Reading the changes in a nanobody designed against a FxLYD domain

The target is a FxLYD domain-containing protein from Streptomycetaceae, possibly just one domain of it. The site is a set of strands around residues 31 to 48 and 75 to 77, plus neighboring loops.

Target sequence: MTAGAADSGGRIPVDVTATNHGSDTADFTVAVDFQDASGNLLDATVASVDQVGAGQSKTVTVHSNRSLSGTVSVQVASALRH

Starting binder, a 120-residue nanobody: EVQLVESGGGLVQAGGSLRLSCAASGFTSSILARTWYRQAPGKEREWVAAIASSGSRGYADSVKGRFTISRDNSKNTVYLQMNSLKPEDTAVYYCNVQVLINKSTTENYWGQGTQVTVSS

Predicted structure:
């Protein structure tokens, strides 16, 4: 999971890659928390990575739901396979 | 159907306290985040505090040390304890809930707002 620099609206893009190690096509839901250097939660969002074929990987880009400034780190809060 | 009901607003003197509640119904276990925003007349809506499903909490710099967000998952309710209130805190406070719908779609739900007025 990779966070980029703030975009033109100040929102933080995150590239989320899901890899399907199963035998069936699956959908993945990844919860992402945005935090400052002191661990203060700044935002939370979700990435939906749908229709990932068996043995395949798929990447989606999501953004923070609001403008963020300063040092921002991203963490996976949870990940679910459907 | 998702419904959000805010309560706890009112008129209070500067230095006083209020506790806002946001009760949610119609949700499954898919709630991702709960957030309080506020909007004063003539101003844009301002992010105030959030609590993520992970339990992580965050506050705007203007309210750190004075406001505390908490939740009671058994009641699907989030609270905002507001202490040391200032006239600048006067606004309509909105509850926002981000939920995952049908495993692939997220939606944000907003309450009706509750007025908080802080007199000097």

Numbering runs sequentially along each chain rather than by an antibody scheme. Every structure here is computed, and every effect on binding is a prediction from the modelled interface, not a measurement.

At the start, the binder's CDR2 lies along target L41, with a backbone hydrogen bond from R57, while binder S54, S56 and Y59 hydrogen-bond to target D33, Q35 and N40. Framework W47 rests against target L42 and R66, and CDR3's K103 forms a salt bridge with target D27. Each mutant is built on and compared with the best design so far, which I call the reference.

1. G to E at position 58, in CDR2, where the glycine only grazes target N40 and L41. This change appears to impair predicted binding, and the reference stays. The mutant has no reliable docked pose. Position 58 sits between binder R57 and Y59, which bond to this stretch of target, so a side chain may crowd the pairing.

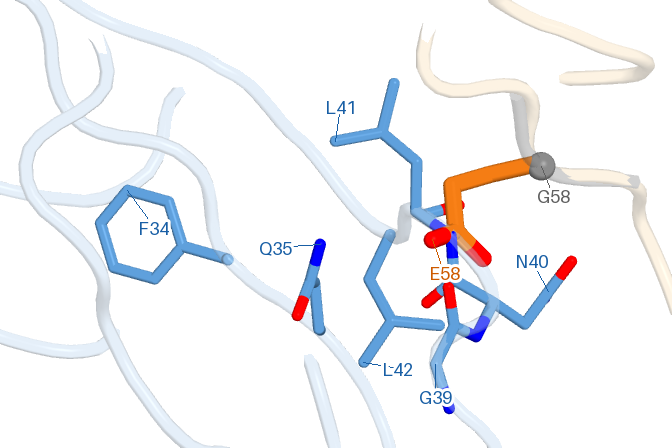
G to E at 58 overlaid on the reference pose near target N40 and L41, with the old side chain gray, the new one orange and target residues blue. These views use one predicted model apiece and draw its polar contacts as dashes; only those that persist from model to model count as bonds in the text.

2. I to F at position 51, G to N at 58 and T to G at 105. I51 and G58 lightly touch target L41, G58 also brushes N40, and T105 in CDR3 has no consistent partner. For this mutant, predicted affinity declines, so it is dropped. No convincing complex forms. Losing G58 is a suspect again, but the three changes cannot be separated.

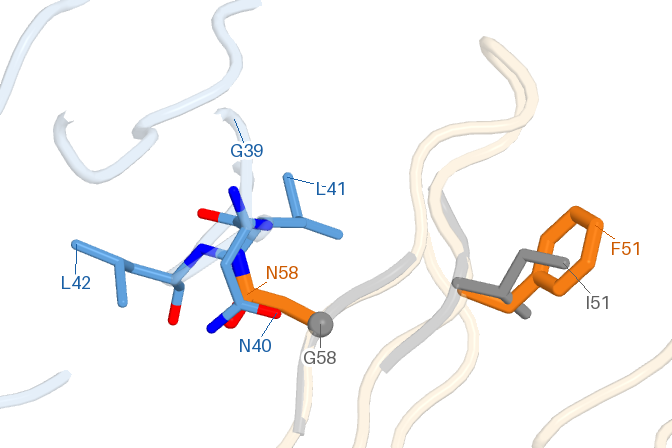
G to N at 58 and I to F at 51, overlaid on the reference pose by target N40 and L41.

3. G to K at position 58, again beside target N40 and L41. Swapping in lysine is expected to leave a weaker binder, and the reference stands. The docking is uncertain here too. Since both charges fare poorly, the likelier issue is room, or a backbone shape that favors glycine.

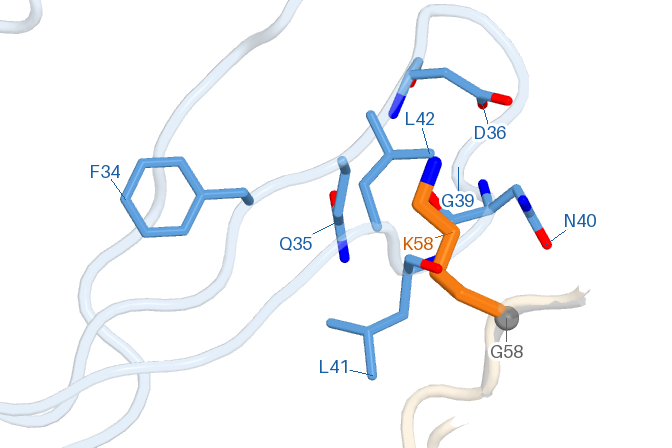
G to K at 58, overlaid on the reference pose near target Q35, N40 and L41.

4. L to F at position 32, I to V at 51 and G to N at 58. L32 in CDR1 leans on target V46, while the other two skim L41. If you make these changes, predicted binding goes down, so none is kept. There is no trustworthy pose, and with G58 replaced too, this says little about F32 or V51.

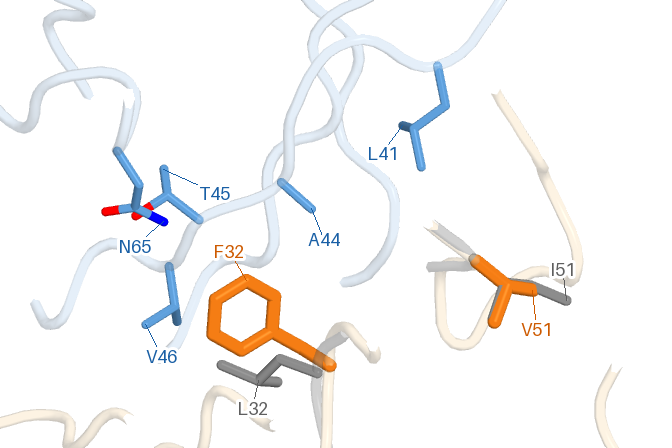
L to F at 32 and I to V at 51, overlaid on the reference pose near target L41 and V46.

5. A to L at position 33, S to R at 56 and Q to D at 98. A33 in CDR1 just reaches target A44, S56 hydrogen-bonds to target Q35 and touches L41, and Q98 in CDR3 brushes target A44, T45 and N65. The trio appears to improve predicted binding and becomes the reference. L33 now sits snugly against A44, and R56 lies over L41 and forms a salt bridge with target D33. D98 pairs with target R66 despite the like charge of target D43 nearby. R66 also trades its contact with binder W47 for hydrogen bonds to binder Y37 and N96. Complementary charges and better filling plausibly share the credit.

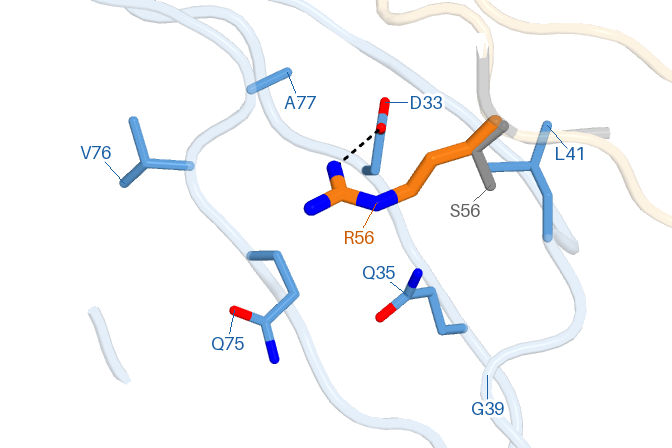
S to R at 56, with target D33, Q35, L41 and Q75.

6. L to A at position 33, D to Q at 98 and S to G at 104. L33 covers target A44, D98 pairs with target R66, and S104 in CDR3 grazes target S48. For this mutant, computed affinity declines, and the reference holds. A33 and Q98 make only faint contacts, as does G104, and R66 leaves binder Y37 and N96 for W47. R56 is still present, which suggests that L33, D98 or both matter in their own right.

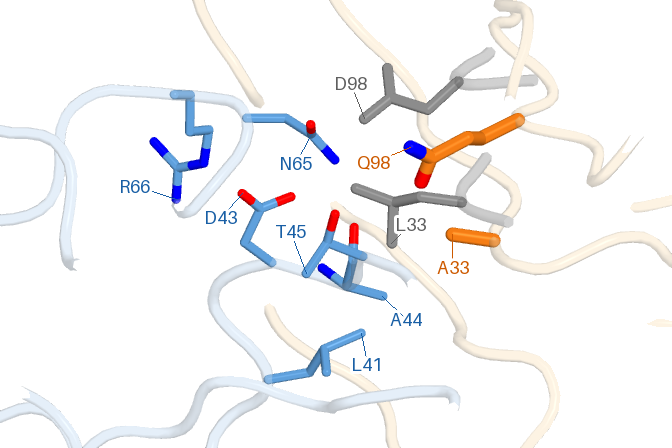
D to Q at 98 and L to A at 33, with target D43, A44 and R66.

7. I to L at position 51 and A to Y at 52, both in CDR2. I51 skims target L41, and A52 sits directly against it. Swapping these in is predicted to leave a far weaker binder, so both are discarded. No dependable pose emerges. Tyrosine may be too big for alanine's spot, though it is not tested alone.

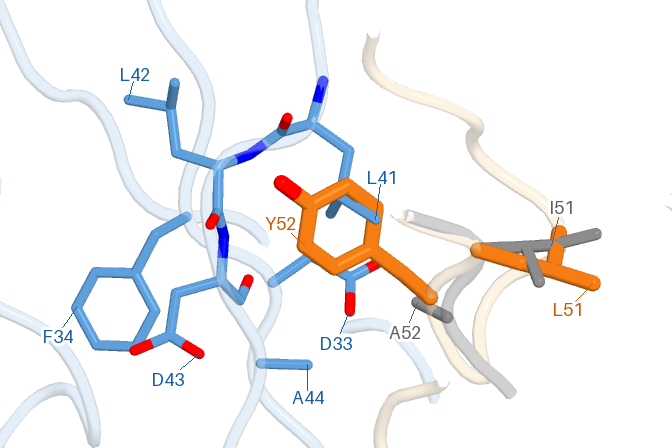
A to Y at 52 and I to L at 51, overlaid on the reference pose near target D33 and L41.

8. R to M at position 56, G to Y at 58 and D to E at 98. R56 and D98 form salt bridges with target D33 and R66 respectively, and G58 borders target N40 and L41. If you make all three, predicted binding goes down sharply, and the reference stays. The complex no longer docks convincingly. Methionine cannot pair with an acid and tyrosine adds bulk at 58, but no one change can be blamed.

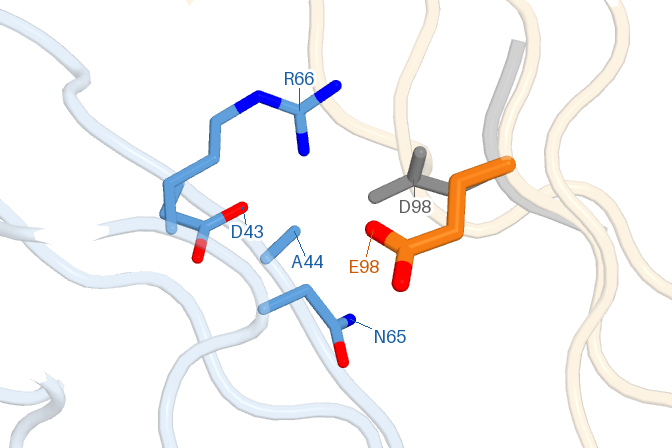
D to E at 98, overlaid on the reference pose by target D43, N65 and R66.

9. L to F at position 33, N to L at 96 and D to G at 98. L33 contacts target A44, while N96 and D98 both hold target R66. The set appears to impair predicted binding severely and is dropped. Its pose is unreliable. Neither leucine nor glycine offers R66 a polar side chain, a likely cost whatever F33 does.

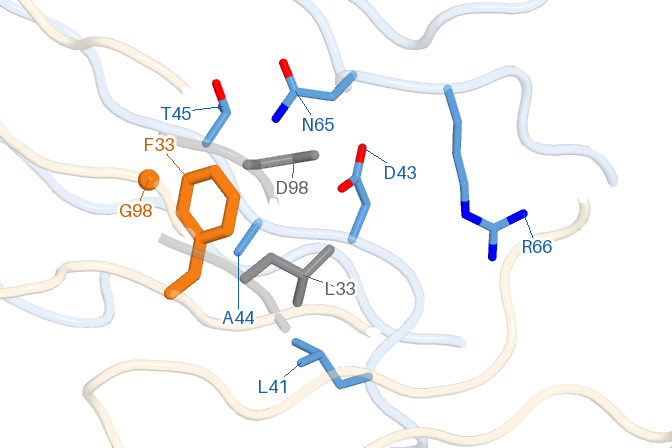
L to F at 33 and D to G at 98, with target D43, A44 and R66.

10. I to N at position 51, S to G at 54 and N to R at 96. I51 brushes target L41, S54 hydrogen-bonds to target D33, and N96 to target R66. For this mutant, predicted affinity declines, leaving the reference in place. N51 still skims L41, G54 has no lasting contact, and R96 only grazes target N65. Binder Y37 also loses R66. The missing hydroxyl and a positive charge brought near R66 could each hurt.

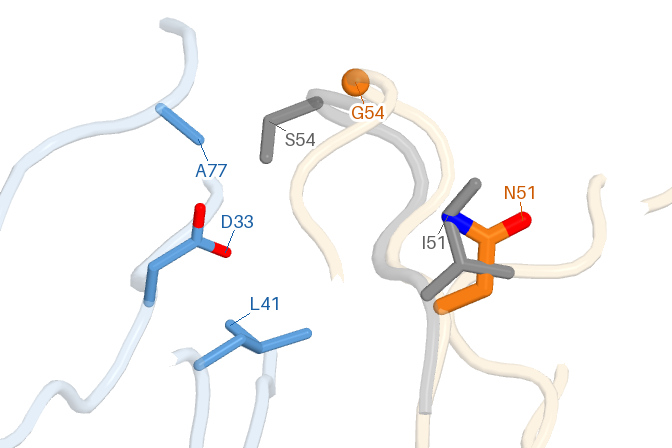
S to G at 54 and I to N at 51, with target D33, L41 and A77.

11. L to I at position 100, in CDR3, where leucine rests on target V46. Swapping in isoleucine is expected to leave a stronger binder, and this is the new reference. I100 keeps V46, while binder L32 shifts from V46 toward target A44, L33 adds target D43, and S54 adds target A77. Branching closer to the backbone may seat the binder better on this strand.

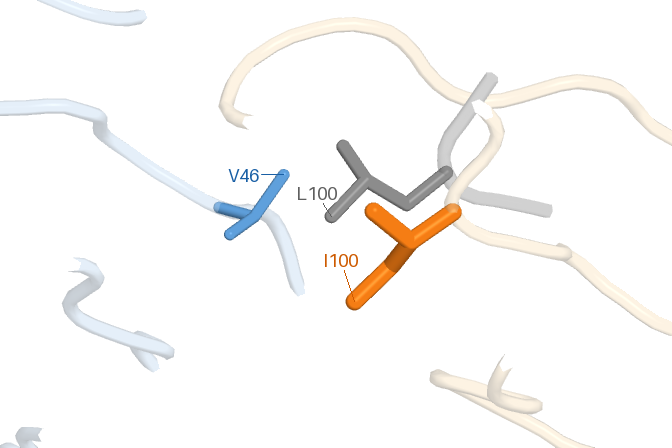
L to I at 100, beside target V46.

12. S to T at position 54, G to S at 58 and S to D at 104. S54 bonds to target D33 and touches A77, G58 skims target N40 and L41, and S104 now lies against target S48. If you make these changes, computed binding goes down steeply, so none carries forward. No credible pose is found. Even serine may be too much at 58, though the other changes cloud that reading.

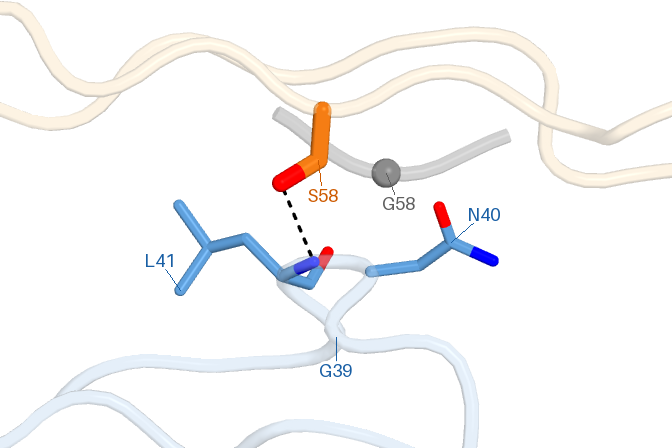
G to S at 58, with target G39, N40 and L41.

13. R to D at position 56. The arginine spans target D33, L41 and Q75 and forms a salt bridge with D33. This change appears to impair predicted binding heavily, and R56 stays. The mutant has no settled pose. The starting design docks with a neutral serine here, so facing target D33 with another acid probably adds repulsion on top of the lost bridge.

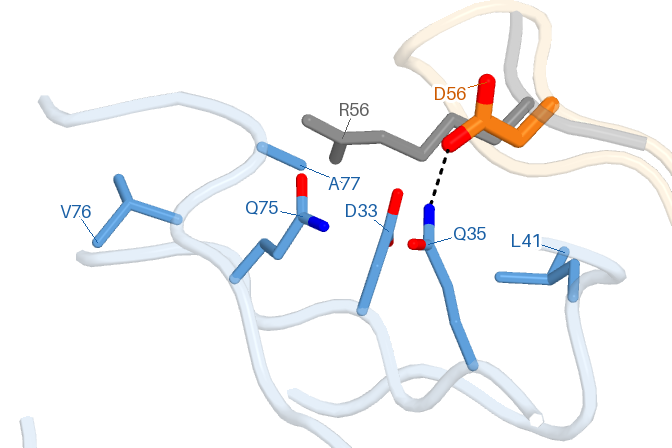
R to D at 56, with target D33, L41 and Q75.

14. T to Q at position 35, in CDR1, where threonine lightly touches target R66. For this mutant, modelled affinity declines, and the reference is unchanged. Q35 touches R66 just as lightly, but R66 gives up binder Y37 and N96 and returns to W47. The longer side chain may nudge the arginine away from its polar partners.

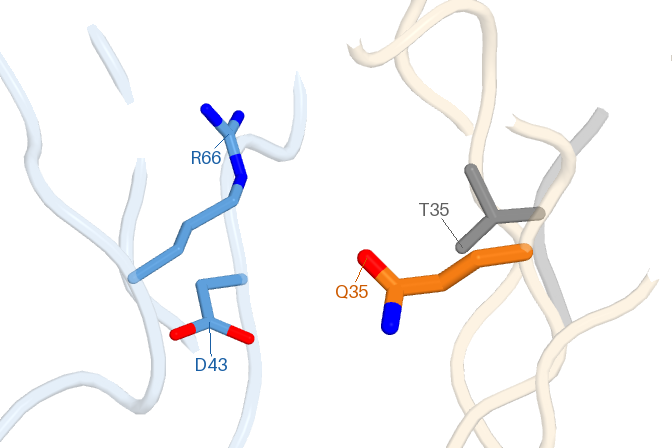
T to Q at 35, with target D43 and R66.

15. L to F at position 32 and G to K at 58. L32 lies across target A44 and T45, and G58 edges target N40 and L41. Swapping in the pair is predicted to leave a much weaker binder, so it is set aside. The docking is not dependable. K58 is already unfavorable alone in mutant 3, so F32 remains an open question.

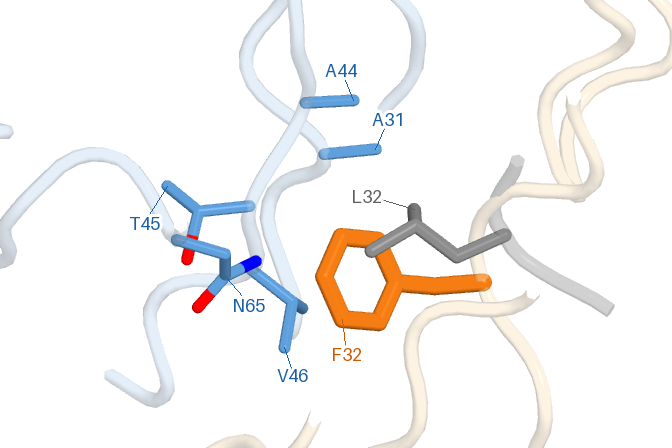
L to F at 32, with target A44, T45 and V46.

16. T to I at position 28 and S to G at 104. T28 in CDR1 has no regular target contact, and S104 rests against target S48. If you make both, predicted binding goes up, and the mutant becomes the reference. I28 has no partner either, and G104 merely brushes target V46, A47 and S48. The contacts do not explain the gain. Glycine may let CDR3 relax, although it is also part of the less favorable mutant 6.

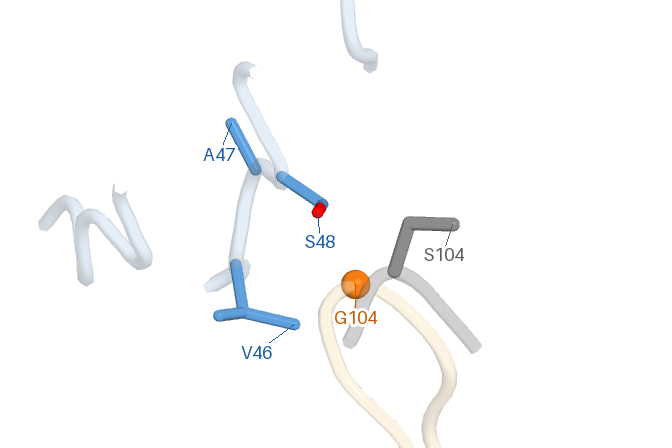
S to G at 104, with target V46, A47 and S48.

17. A to L at position 52 and G to S at 58. A52 sits against target L41, and G58 grazes N40 and L41. The pair appears to impair predicted binding greatly and is not kept. No reliable complex results. Both changes enlarge small residues next to L41, so crowding is a reasonable guess.

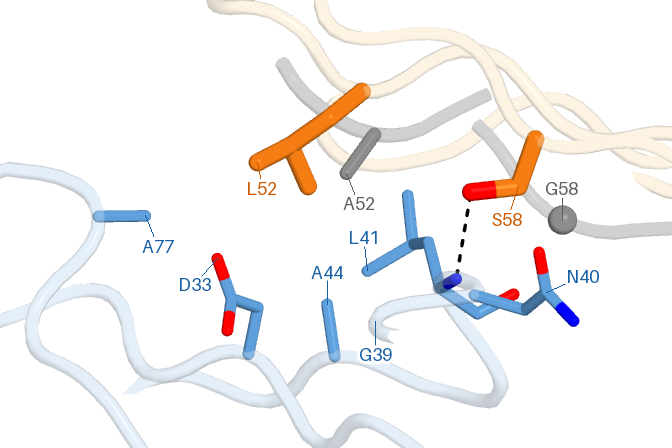
A to L at 52 and G to S at 58, with target D33, N40 and L41.

18. R to W at position 34 in CDR1, with I to T at 101 and N to G at 102 in CDR3. None of the old residues has a steady hold on the target. For this mutant, predicted affinity improves, making it the reference. The new residues have no steady contacts either, but binder G104 gains a backbone hydrogen bond to target S48, and K103 loses its salt bridge with target D27. The benefit is probably indirect, perhaps through loop shape, and cannot be assigned to one change.

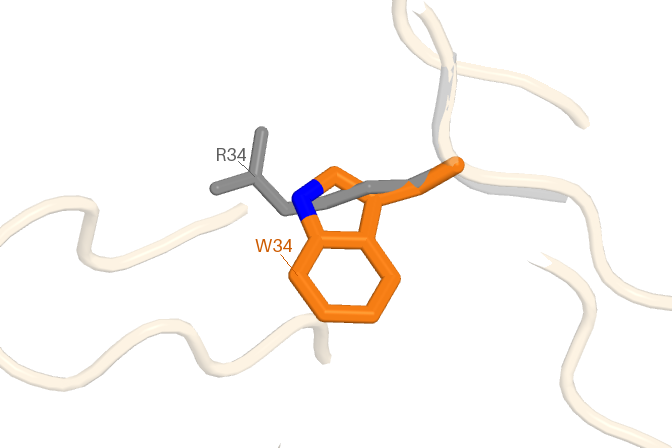
R to W at 34, with no target residue close enough to draw.

19. D to E at position 98. The aspartate forms a salt bridge with target R66 and sits near target D43. Swapping in glutamate is expected to leave a weaker binder, so D98 stays. E98 hydrogen-bonds to target N65 instead, and binder Y37 and N96 lose R66 as well, although K103 regains target D27. The charge is the same, so the extra methylene probably puts it in the wrong place.

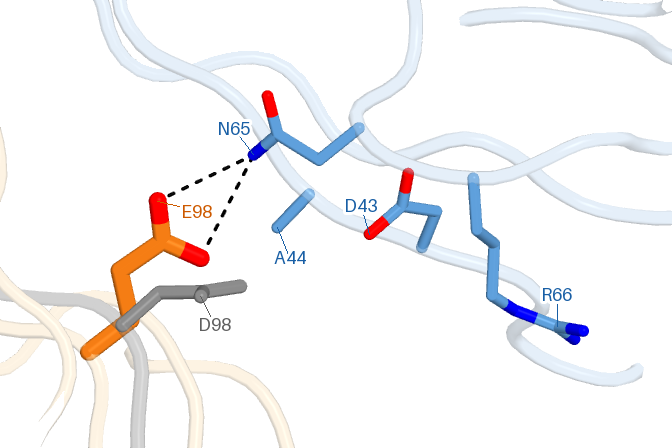
D to E at 98, with target D43, N65 and R66.

The best design overall is mutant 18, which carries the changes from mutants 5, 11, 16 and 18. It is predicted to bind far better than the start, with a confidently modelled interface.

Final sequence: EVQLVESGGGLVQAGGSLRLSCAASGFISSILLWTWYRQAPGKEREWVAAIASSGRRGYADSVKGRFTISRDNSKNTVYLQMNSLKPEDTAVYYCNVDVITGKGTTENYWGQGTQVTVSS

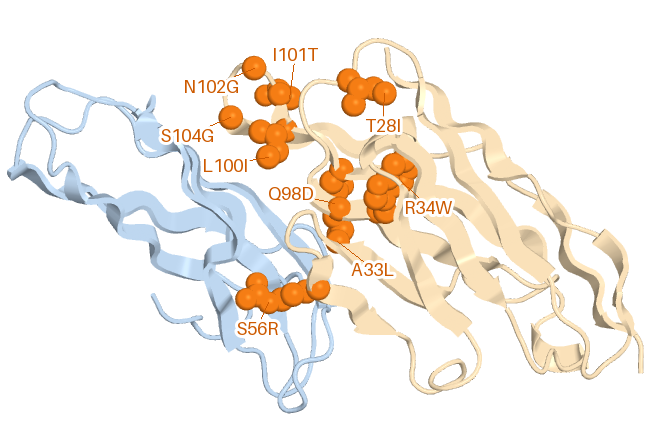
The final complex, with the target pale blue, the binder pale orange and side chains that differ from the start as orange spheres.

So what does this target want? Around target N40 and L41, the predictions favor a close-fitting CDR2, with backbone hydrogen bonds through binder R57 and Y59 and small residues at 52 and 58. Every mutant that replaces G58 or enlarges A52 loses its reliable pose, though only E58 and K58 are tested alone. Target D33 is best served by a hydroxyl at binder 54 and an arginine at 56, and an acid at 56 is strongly disfavored.

Along target D43 to V46, the predictions favor aliphatic side chains: leucines at binder 32 and 33, and isoleucine over leucine at 100. Binder T106 also rests on V46, and the backbone of G104 bonds to target S48.

At target R66, they favor a short acid at binder 98, supported by hydrogen bonds from Y37 and N96. Avoid lengthening T35 to glutamine or D98 to glutamate, since either change alone pulls that network apart and lowers predicted binding.